Editing a nanobody against a YdhG-like protein from Chitinophagaceae

The site on this YdhG-like domain-containing protein from Chitinophagaceae poses a mixed chemical problem. Its helices and loops set nonpolar patches among acidic and basic side chains, so a binder has to cover the greasy parts while leaving polar groups either paired or in water. Everything I say about binding rests on assessments of predicted structures, so structures and outcomes alike are computed rather than measured.

The target: MRGRVKSLHVKTIDEYIAAFPEPMQRVLSQIRETIHATAPPGVREAIRYSMPTFIFYGNLVHFAAFKHHIGFYPAPVGVEEFREELSGYRTGKGSVQFPLDEPMPLDLIARIVQYRVEQNRRNPTGNPPWYKPGIT

The starting nanobody, 116 residues long: EVQLVESGGGQVETGGSLRLSCQASGSLSSLSAMAWFRQRPGKEREFVATIFIKQDLTTYGSSVKGRFTISRDNAKSTVYLQMNSLKPEDTAVYYCYALRNYRRSWGQGTQVTVSS

Numbering runs sequentially along each chain, with no antibody scheme. In the starting model, all three CDRs and several framework residues meet the target. Each mutant is made from the running best and compared with it, beginning with the starting design.

The first mutant is F52Y in CDR2, where the phenylalanine rests against target T34 and A37. The predicted effect is strongly unfavorable for binding. The mutant cannot be placed reliably on the target, so I can only infer that the added hydroxyl lacks room or is costly to bury.

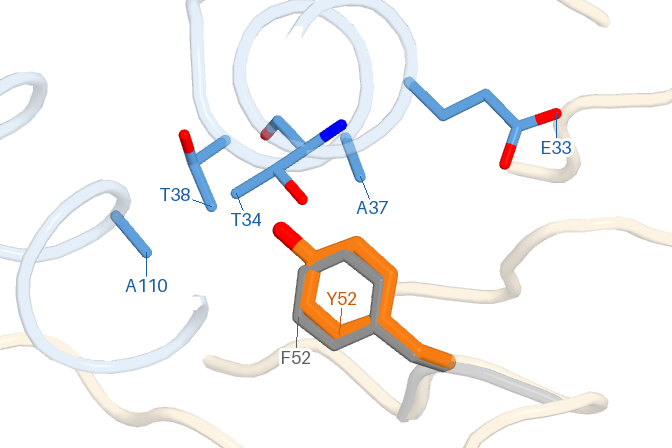
F52Y overlaid on the earlier pose near target T34 and A37, with the old side chain gray, the new one orange and target residues blue. The close-ups each come from a single predicted structure, whose polar contacts are dashed; only those that persist from model to model count as bonds in the text.

T59K replaces a CDR2 threonine that hydrogen-bonds to target D107 and touches A110. The edit is predicted to make the binder far less potent, and no dependable complex emerges. Lysine could in principle pair with an aspartate, but it is probably too long to reproduce threonine's close fit.

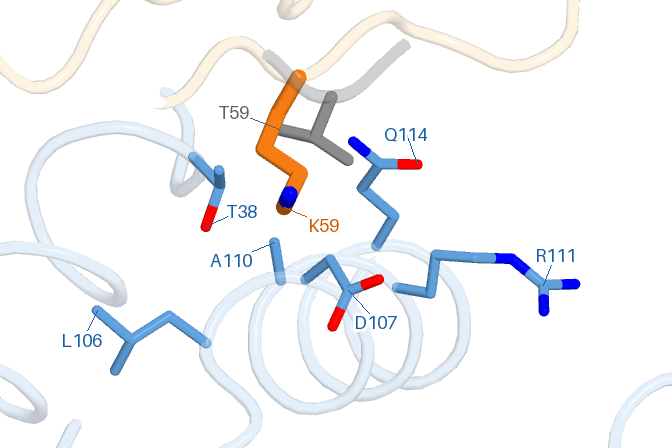
T59K beside target D107, A110 and R111.

R104N changes a CDR3 arginine that only grazes target H36 and V43. Carrying it, the nanobody is expected to be a much weaker binder than the running best. Its position on the target becomes uncertain, a loss that the arginine's faint contacts don't explain.

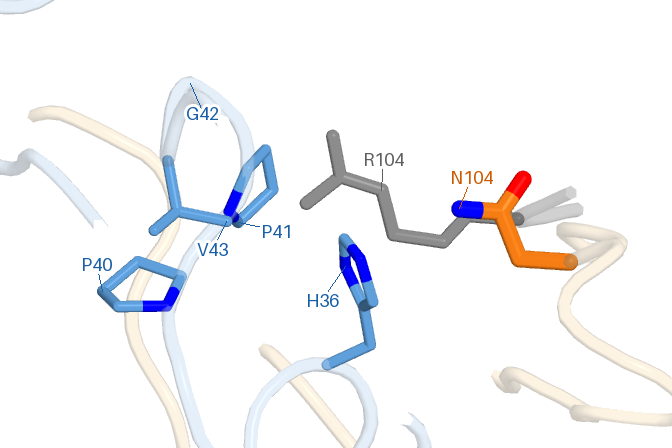
R104N near target H36, P41 and V43.

The next mutant combines T50Q and L99R. Binder T50, in CDR2, hydrogen-bonds to the backbone of target A37, while L99, in CDR3, lies across target E33, H36 and A37. In predicted binding, the running best has a large advantage. There is no trustworthy pose to inspect. Both longer, polar side chains may crowd the same stretch of helix, but neither can be blamed individually.

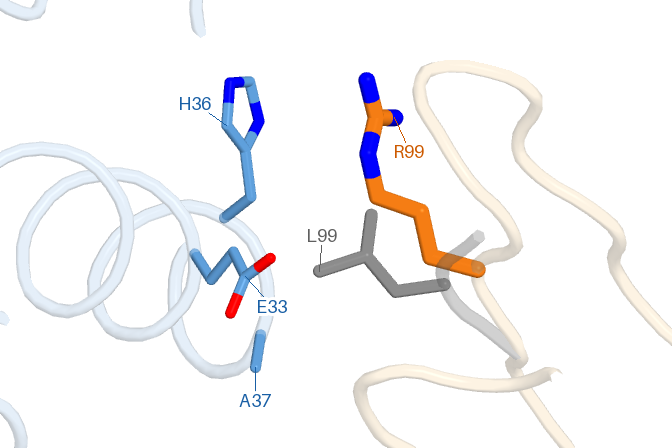
L99R overlaid on the earlier pose, with target E33, H36 and A37.

S32A and K54R also come together. Binder S32, in CDR1, touches and hydrogen-bonds to target E33, whereas K54, in CDR2, has no consistent partner. The computed effect is about neutral for binding, and the pair is not kept. A32 still touches E33 without the hydrogen bond, and R54 forms a salt bridge to that glutamate. The changes may offset each other, or both may matter little.

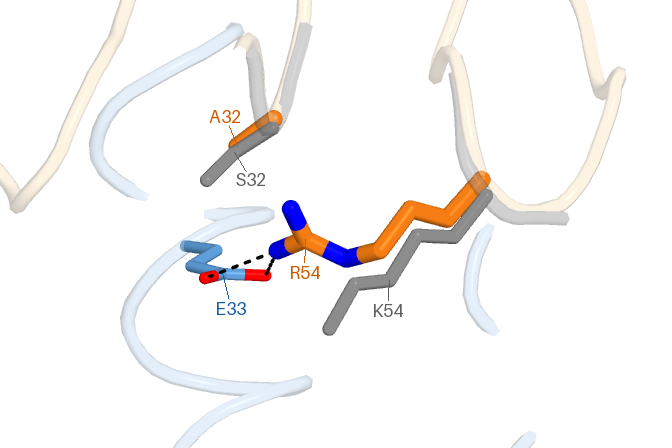
S32A and K54R around target E33.

T50M with L99H replaces the threonine bonded to target A37 and the leucine spanning target E33, H36 and A37. The pair renders the binder much less potent in the prediction. M50 touches A37 but makes no backbone hydrogen bond, and H99 reaches only E33 and H36. Binder F52 loses target A37 and gains L106, while binder F37 loses target T38. This suggests a disturbed fit around A37, though either edit could be responsible.

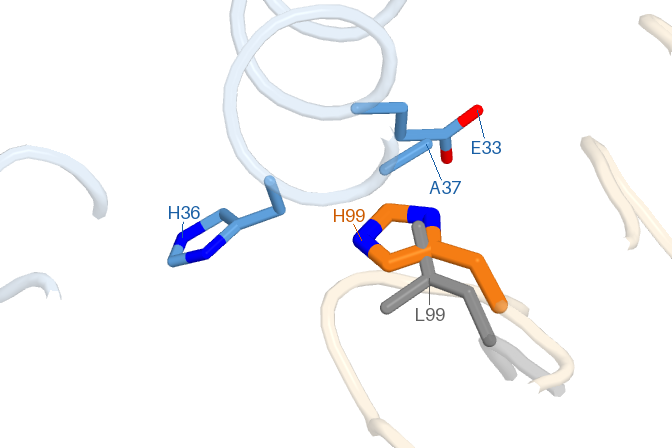
L99H beside target E33, H36 and A37.

L57Y changes a CDR2 leucine that leans on target L106. With this edit, the nanobody is predicted to bind more weakly than the running best. The tyrosine keeps the L106 contact and also reaches target D107. Touching more need not help, and here the ring may crowd the aspartate or shield it from water.

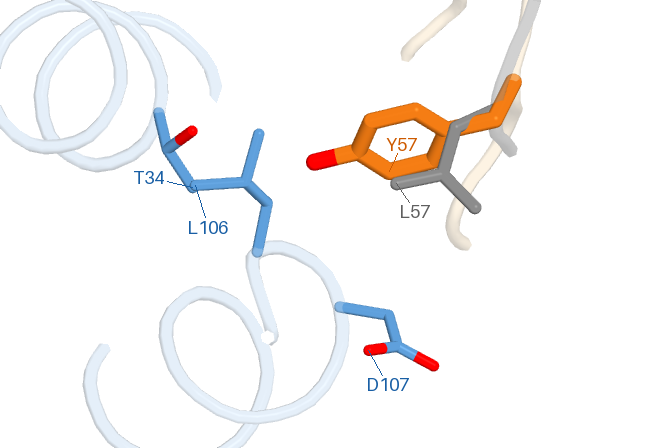
Binder edit L57Y near target L106 and D107.

T50Y on its own replaces the threonine that bonds to the target's A37 backbone. The modelled binding comparison goes heavily to the running best, and the mutant finds no convincing placement. Tyrosine also has a hydroxyl, but holds it at the far end of a ring, presumably too far out to make the same bond.

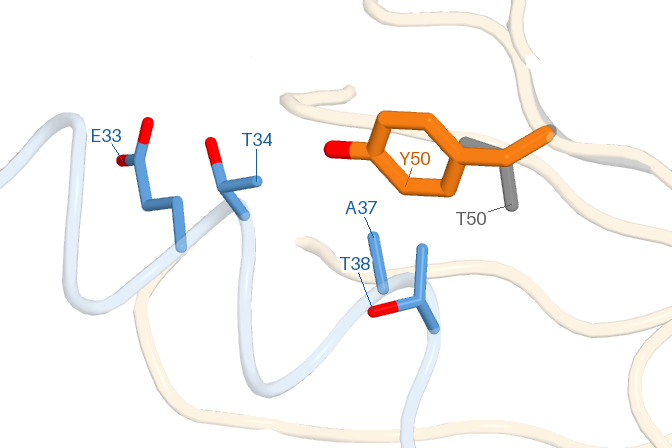
T50Y overlaid on the earlier pose, with target T34, A37 and T38.

R104Q swaps the CDR3 arginine that brushes target H36 and V43 for glutamine. The predicted effect is favorable for binding, and this mutant becomes the running best. Q104 lightly touches target H36, P41 and V43, and elsewhere binder Y60 gains a backbone hydrogen bond to target Q114. Removing the charge can't be the whole story, since asparagine removes it too. Glutamine's extra methylene may let the interface settle differently, but the local contacts don't establish why.

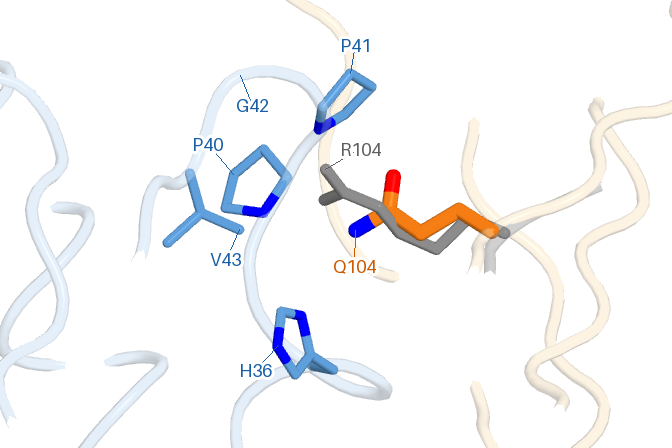
R104Q near target H36, P41 and V43.

With Q104 carried forward, the next mutant adds F52V and Y97F. Binder F52 contacts target T34 and A37, and Y97, in CDR3, touches A37 and hydrogen-bonds to the backbone of target H36. Together the edits are computed to leave the binder far less potent, with no well-defined pose. One shrinks a nonpolar surface and the other deletes a bonding hydroxyl, and either loss could be enough.

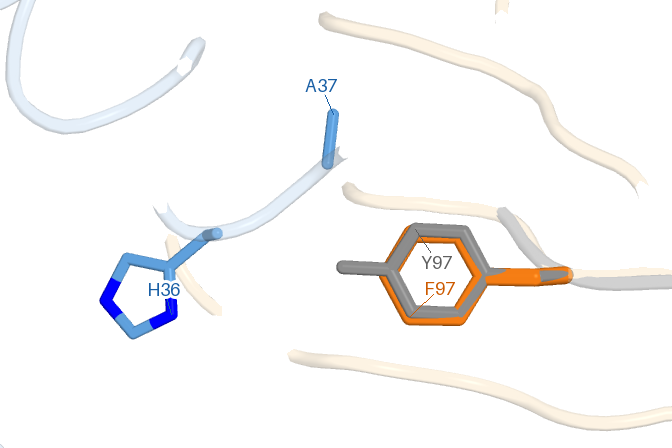
Y97F overlaid on the earlier pose, with target H36 and A37.

S32T adds a methyl group to the serine that hydrogen-bonds to target E33. Carrying it, the nanobody is expected to bind much more weakly than the running best. T32 touches E33 without that bond. Binder L99 gains contact with target A37, but Y97 loses it, and the links from binder F37 to target T38 and from binder Y60 to target Q114 disappear. A branch so near the backbone may shift the whole interface.

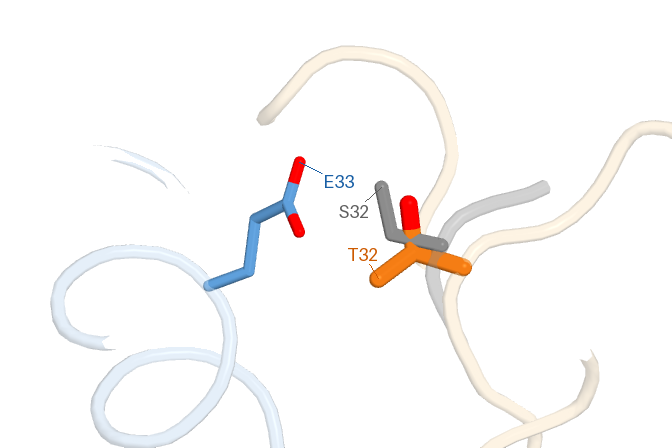
S32T beside target E33.

T50R puts arginine in place of the threonine bonded to the backbone of target A37. For predicted binding, the advantage lies with the running best by a wide margin. No reliable arrangement is found. Glutamine, methionine, tyrosine and arginine differ in chemistry but are all larger than threonine, which points to a tight space suited to a short hydrogen-bonding group.

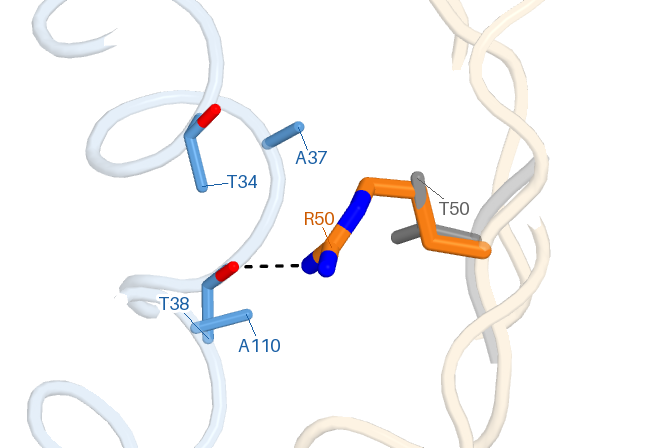
T50R near target T34, A37 and T38.

S32A is now paired with L57V, changing the serine bonded to target E33 and the leucine against target L106. The modelled effect on binding is favorable, so both edits join Q104 in the running best. A32 stays against E33, V57 just skims target L106 and D107, and binder F52 gains contact with L106. The smaller side chains may let that ring settle closer. Neither edit is tested alone, and the earlier S32A mutant had a different partner and background, so the credit belongs to the pair.

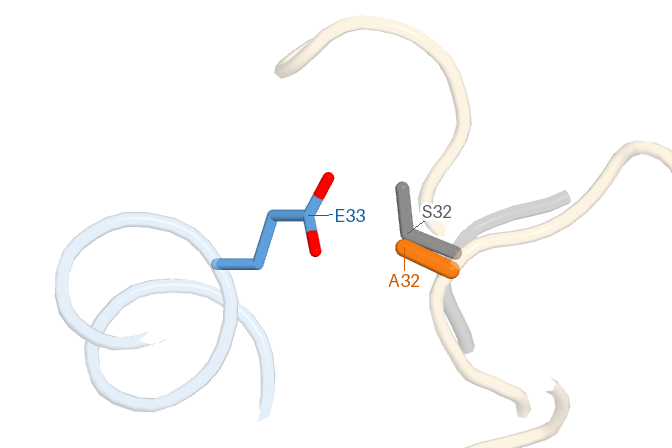
S32A beside target E33.

A32R replaces the new alanine, which sits against target E33. This is predicted to render the binder less potent, so alanine stays. The arginine keeps the contact and adds a salt bridge to E33, and binder Q104 gains a hydrogen bond to target H36. The cost of fitting and desolvating a long, charged side chain plausibly outweighs both gains.

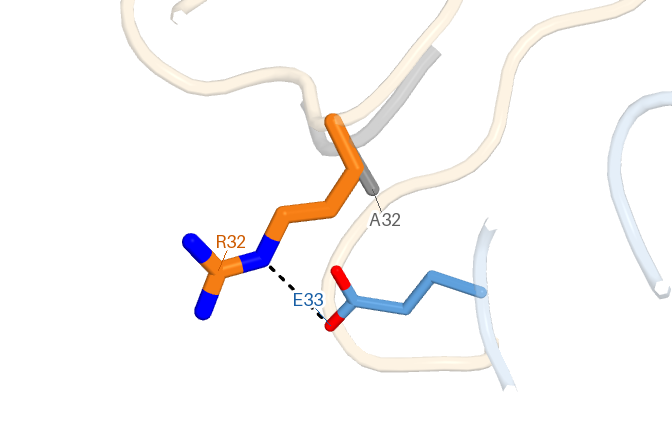
Binder edit A32R beside target E33.

T59D alters the threonine that hydrogen-bonds to target D107 and now nestles against both D107 and A110. With aspartate there, the nanobody is expected to be a far weaker binder than the running best. The model gives no firm pose, but repulsion between neighboring carboxylates is a likely cause.

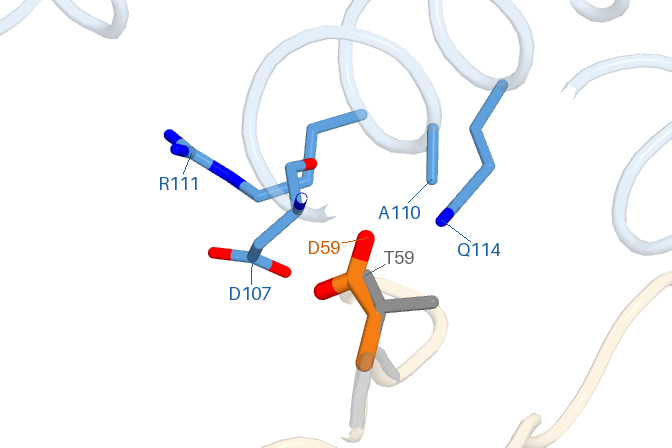
T59D overlaid on the earlier pose, with target D107, A110 and R111.

T58S and T59Y change adjacent CDR2 residues. T58 makes only glancing contact with target D107, while T59 bonds to it and also touches target A110. Predicted binding strongly favors the running best, and the mutant's placement is unresolved. Given the other substitutions at 59, I suspect the bulky tyrosine, although this pair cannot clear T58S.

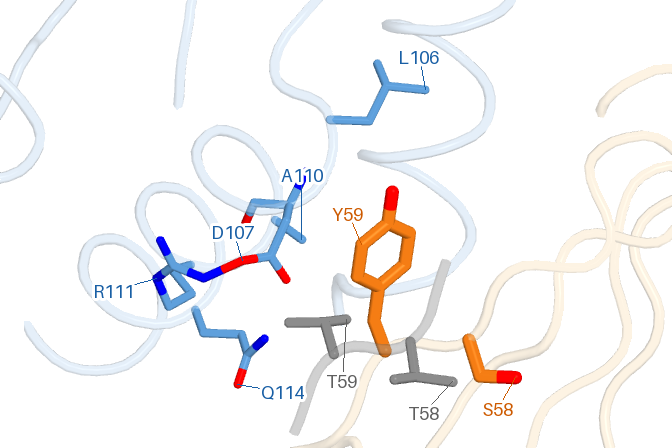
T58S and T59Y near target L106, D107 and A110.

F52S removes the ring that now spans target T34, A37 and L106. The computed effect is very unfavorable for binding, and no credible complex results. Serine is probably too small and polar to cover this largely nonpolar patch.

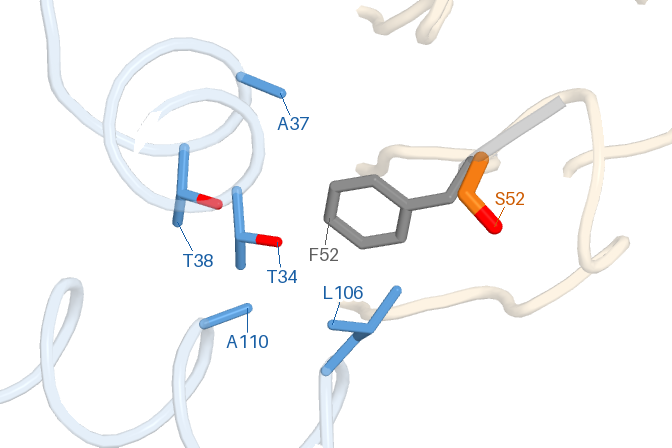
F52S overlaid on the earlier pose, with target T34, A37 and L106.

A35I enlarges a CDR1 alanine that just reaches target A37. In the prediction, it makes the binder much less potent. The pose is again uncertain. A light contact need not mean spare room, and isoleucine may collide with the target or with neighboring binder side chains.

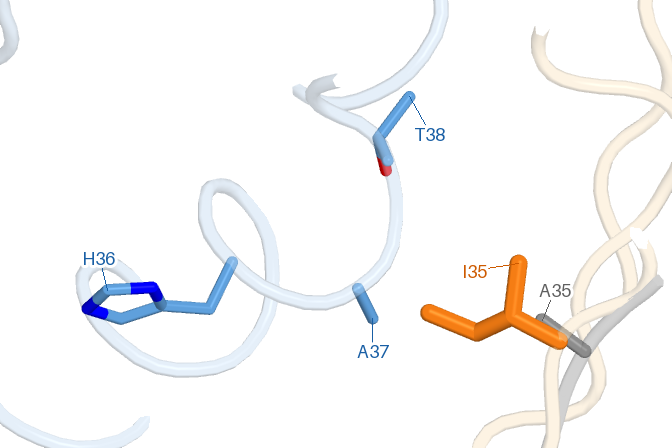
A35I overlaid on the earlier pose, with target H36, A37 and T38.

The best design overall carries S32A, L57V and R104Q. It is predicted to bind far better than the starting nanobody, and its interface is modelled with confidence.

Its sequence: EVQLVESGGGQVETGGSLRLSCQASGSLSSLAAMAWFRQRPGKEREFVATIFIKQDVTTYGSSVKGRFTISRDNAKSTVYLQMNSLKPEDTAVYYCYALRNYRQSWGQGTQVTVSS

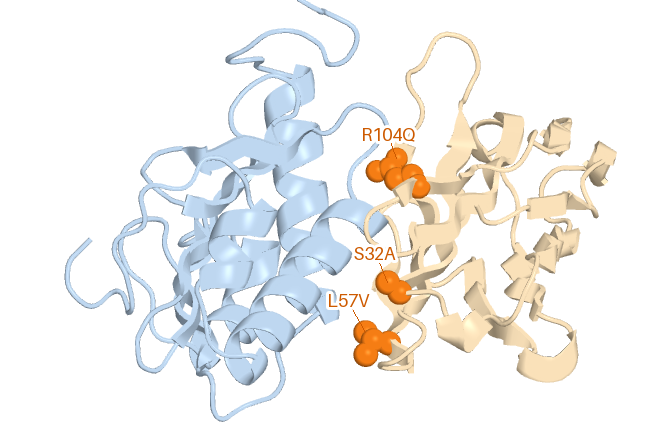
The whole final complex, with the target pale blue, the binder pale orange and the side chains changed by S32A, L57V and R104Q as orange spheres.

For this target, the predictions favor a close fit around its H36 and A37, with hydrogen bonds to the backbone there. On the binder, that means a short threonine at 50, supported by tyrosine at 97 and leucine at 99, though those two are only edited in pairs. Phenylalanine at 52 covers target T34, A37 and L106, and threonine at 59 bonds to target D107.

The binder's unedited contacts complete the modelled interface. Framework F37, F47 and W106 cover target T38, A39, P41 and Q114, while binder E44 and R45 engage target R121. In CDR3, Y102 hydrogen-bonds to target S29.

Around that core, the predictions favor alanine at binder position 32 together with valine at 57, alanine at 35, and glutamine over arginine or asparagine at 104. They disfavor larger residues at 35, 50 and 57, tyrosine or serine at 52, a charge of either sign at 59, and threonine or arginine at 32. An extra contact or salt bridge does not by itself improve predicted binding, so I would judge any edit by how well it preserves the central fit.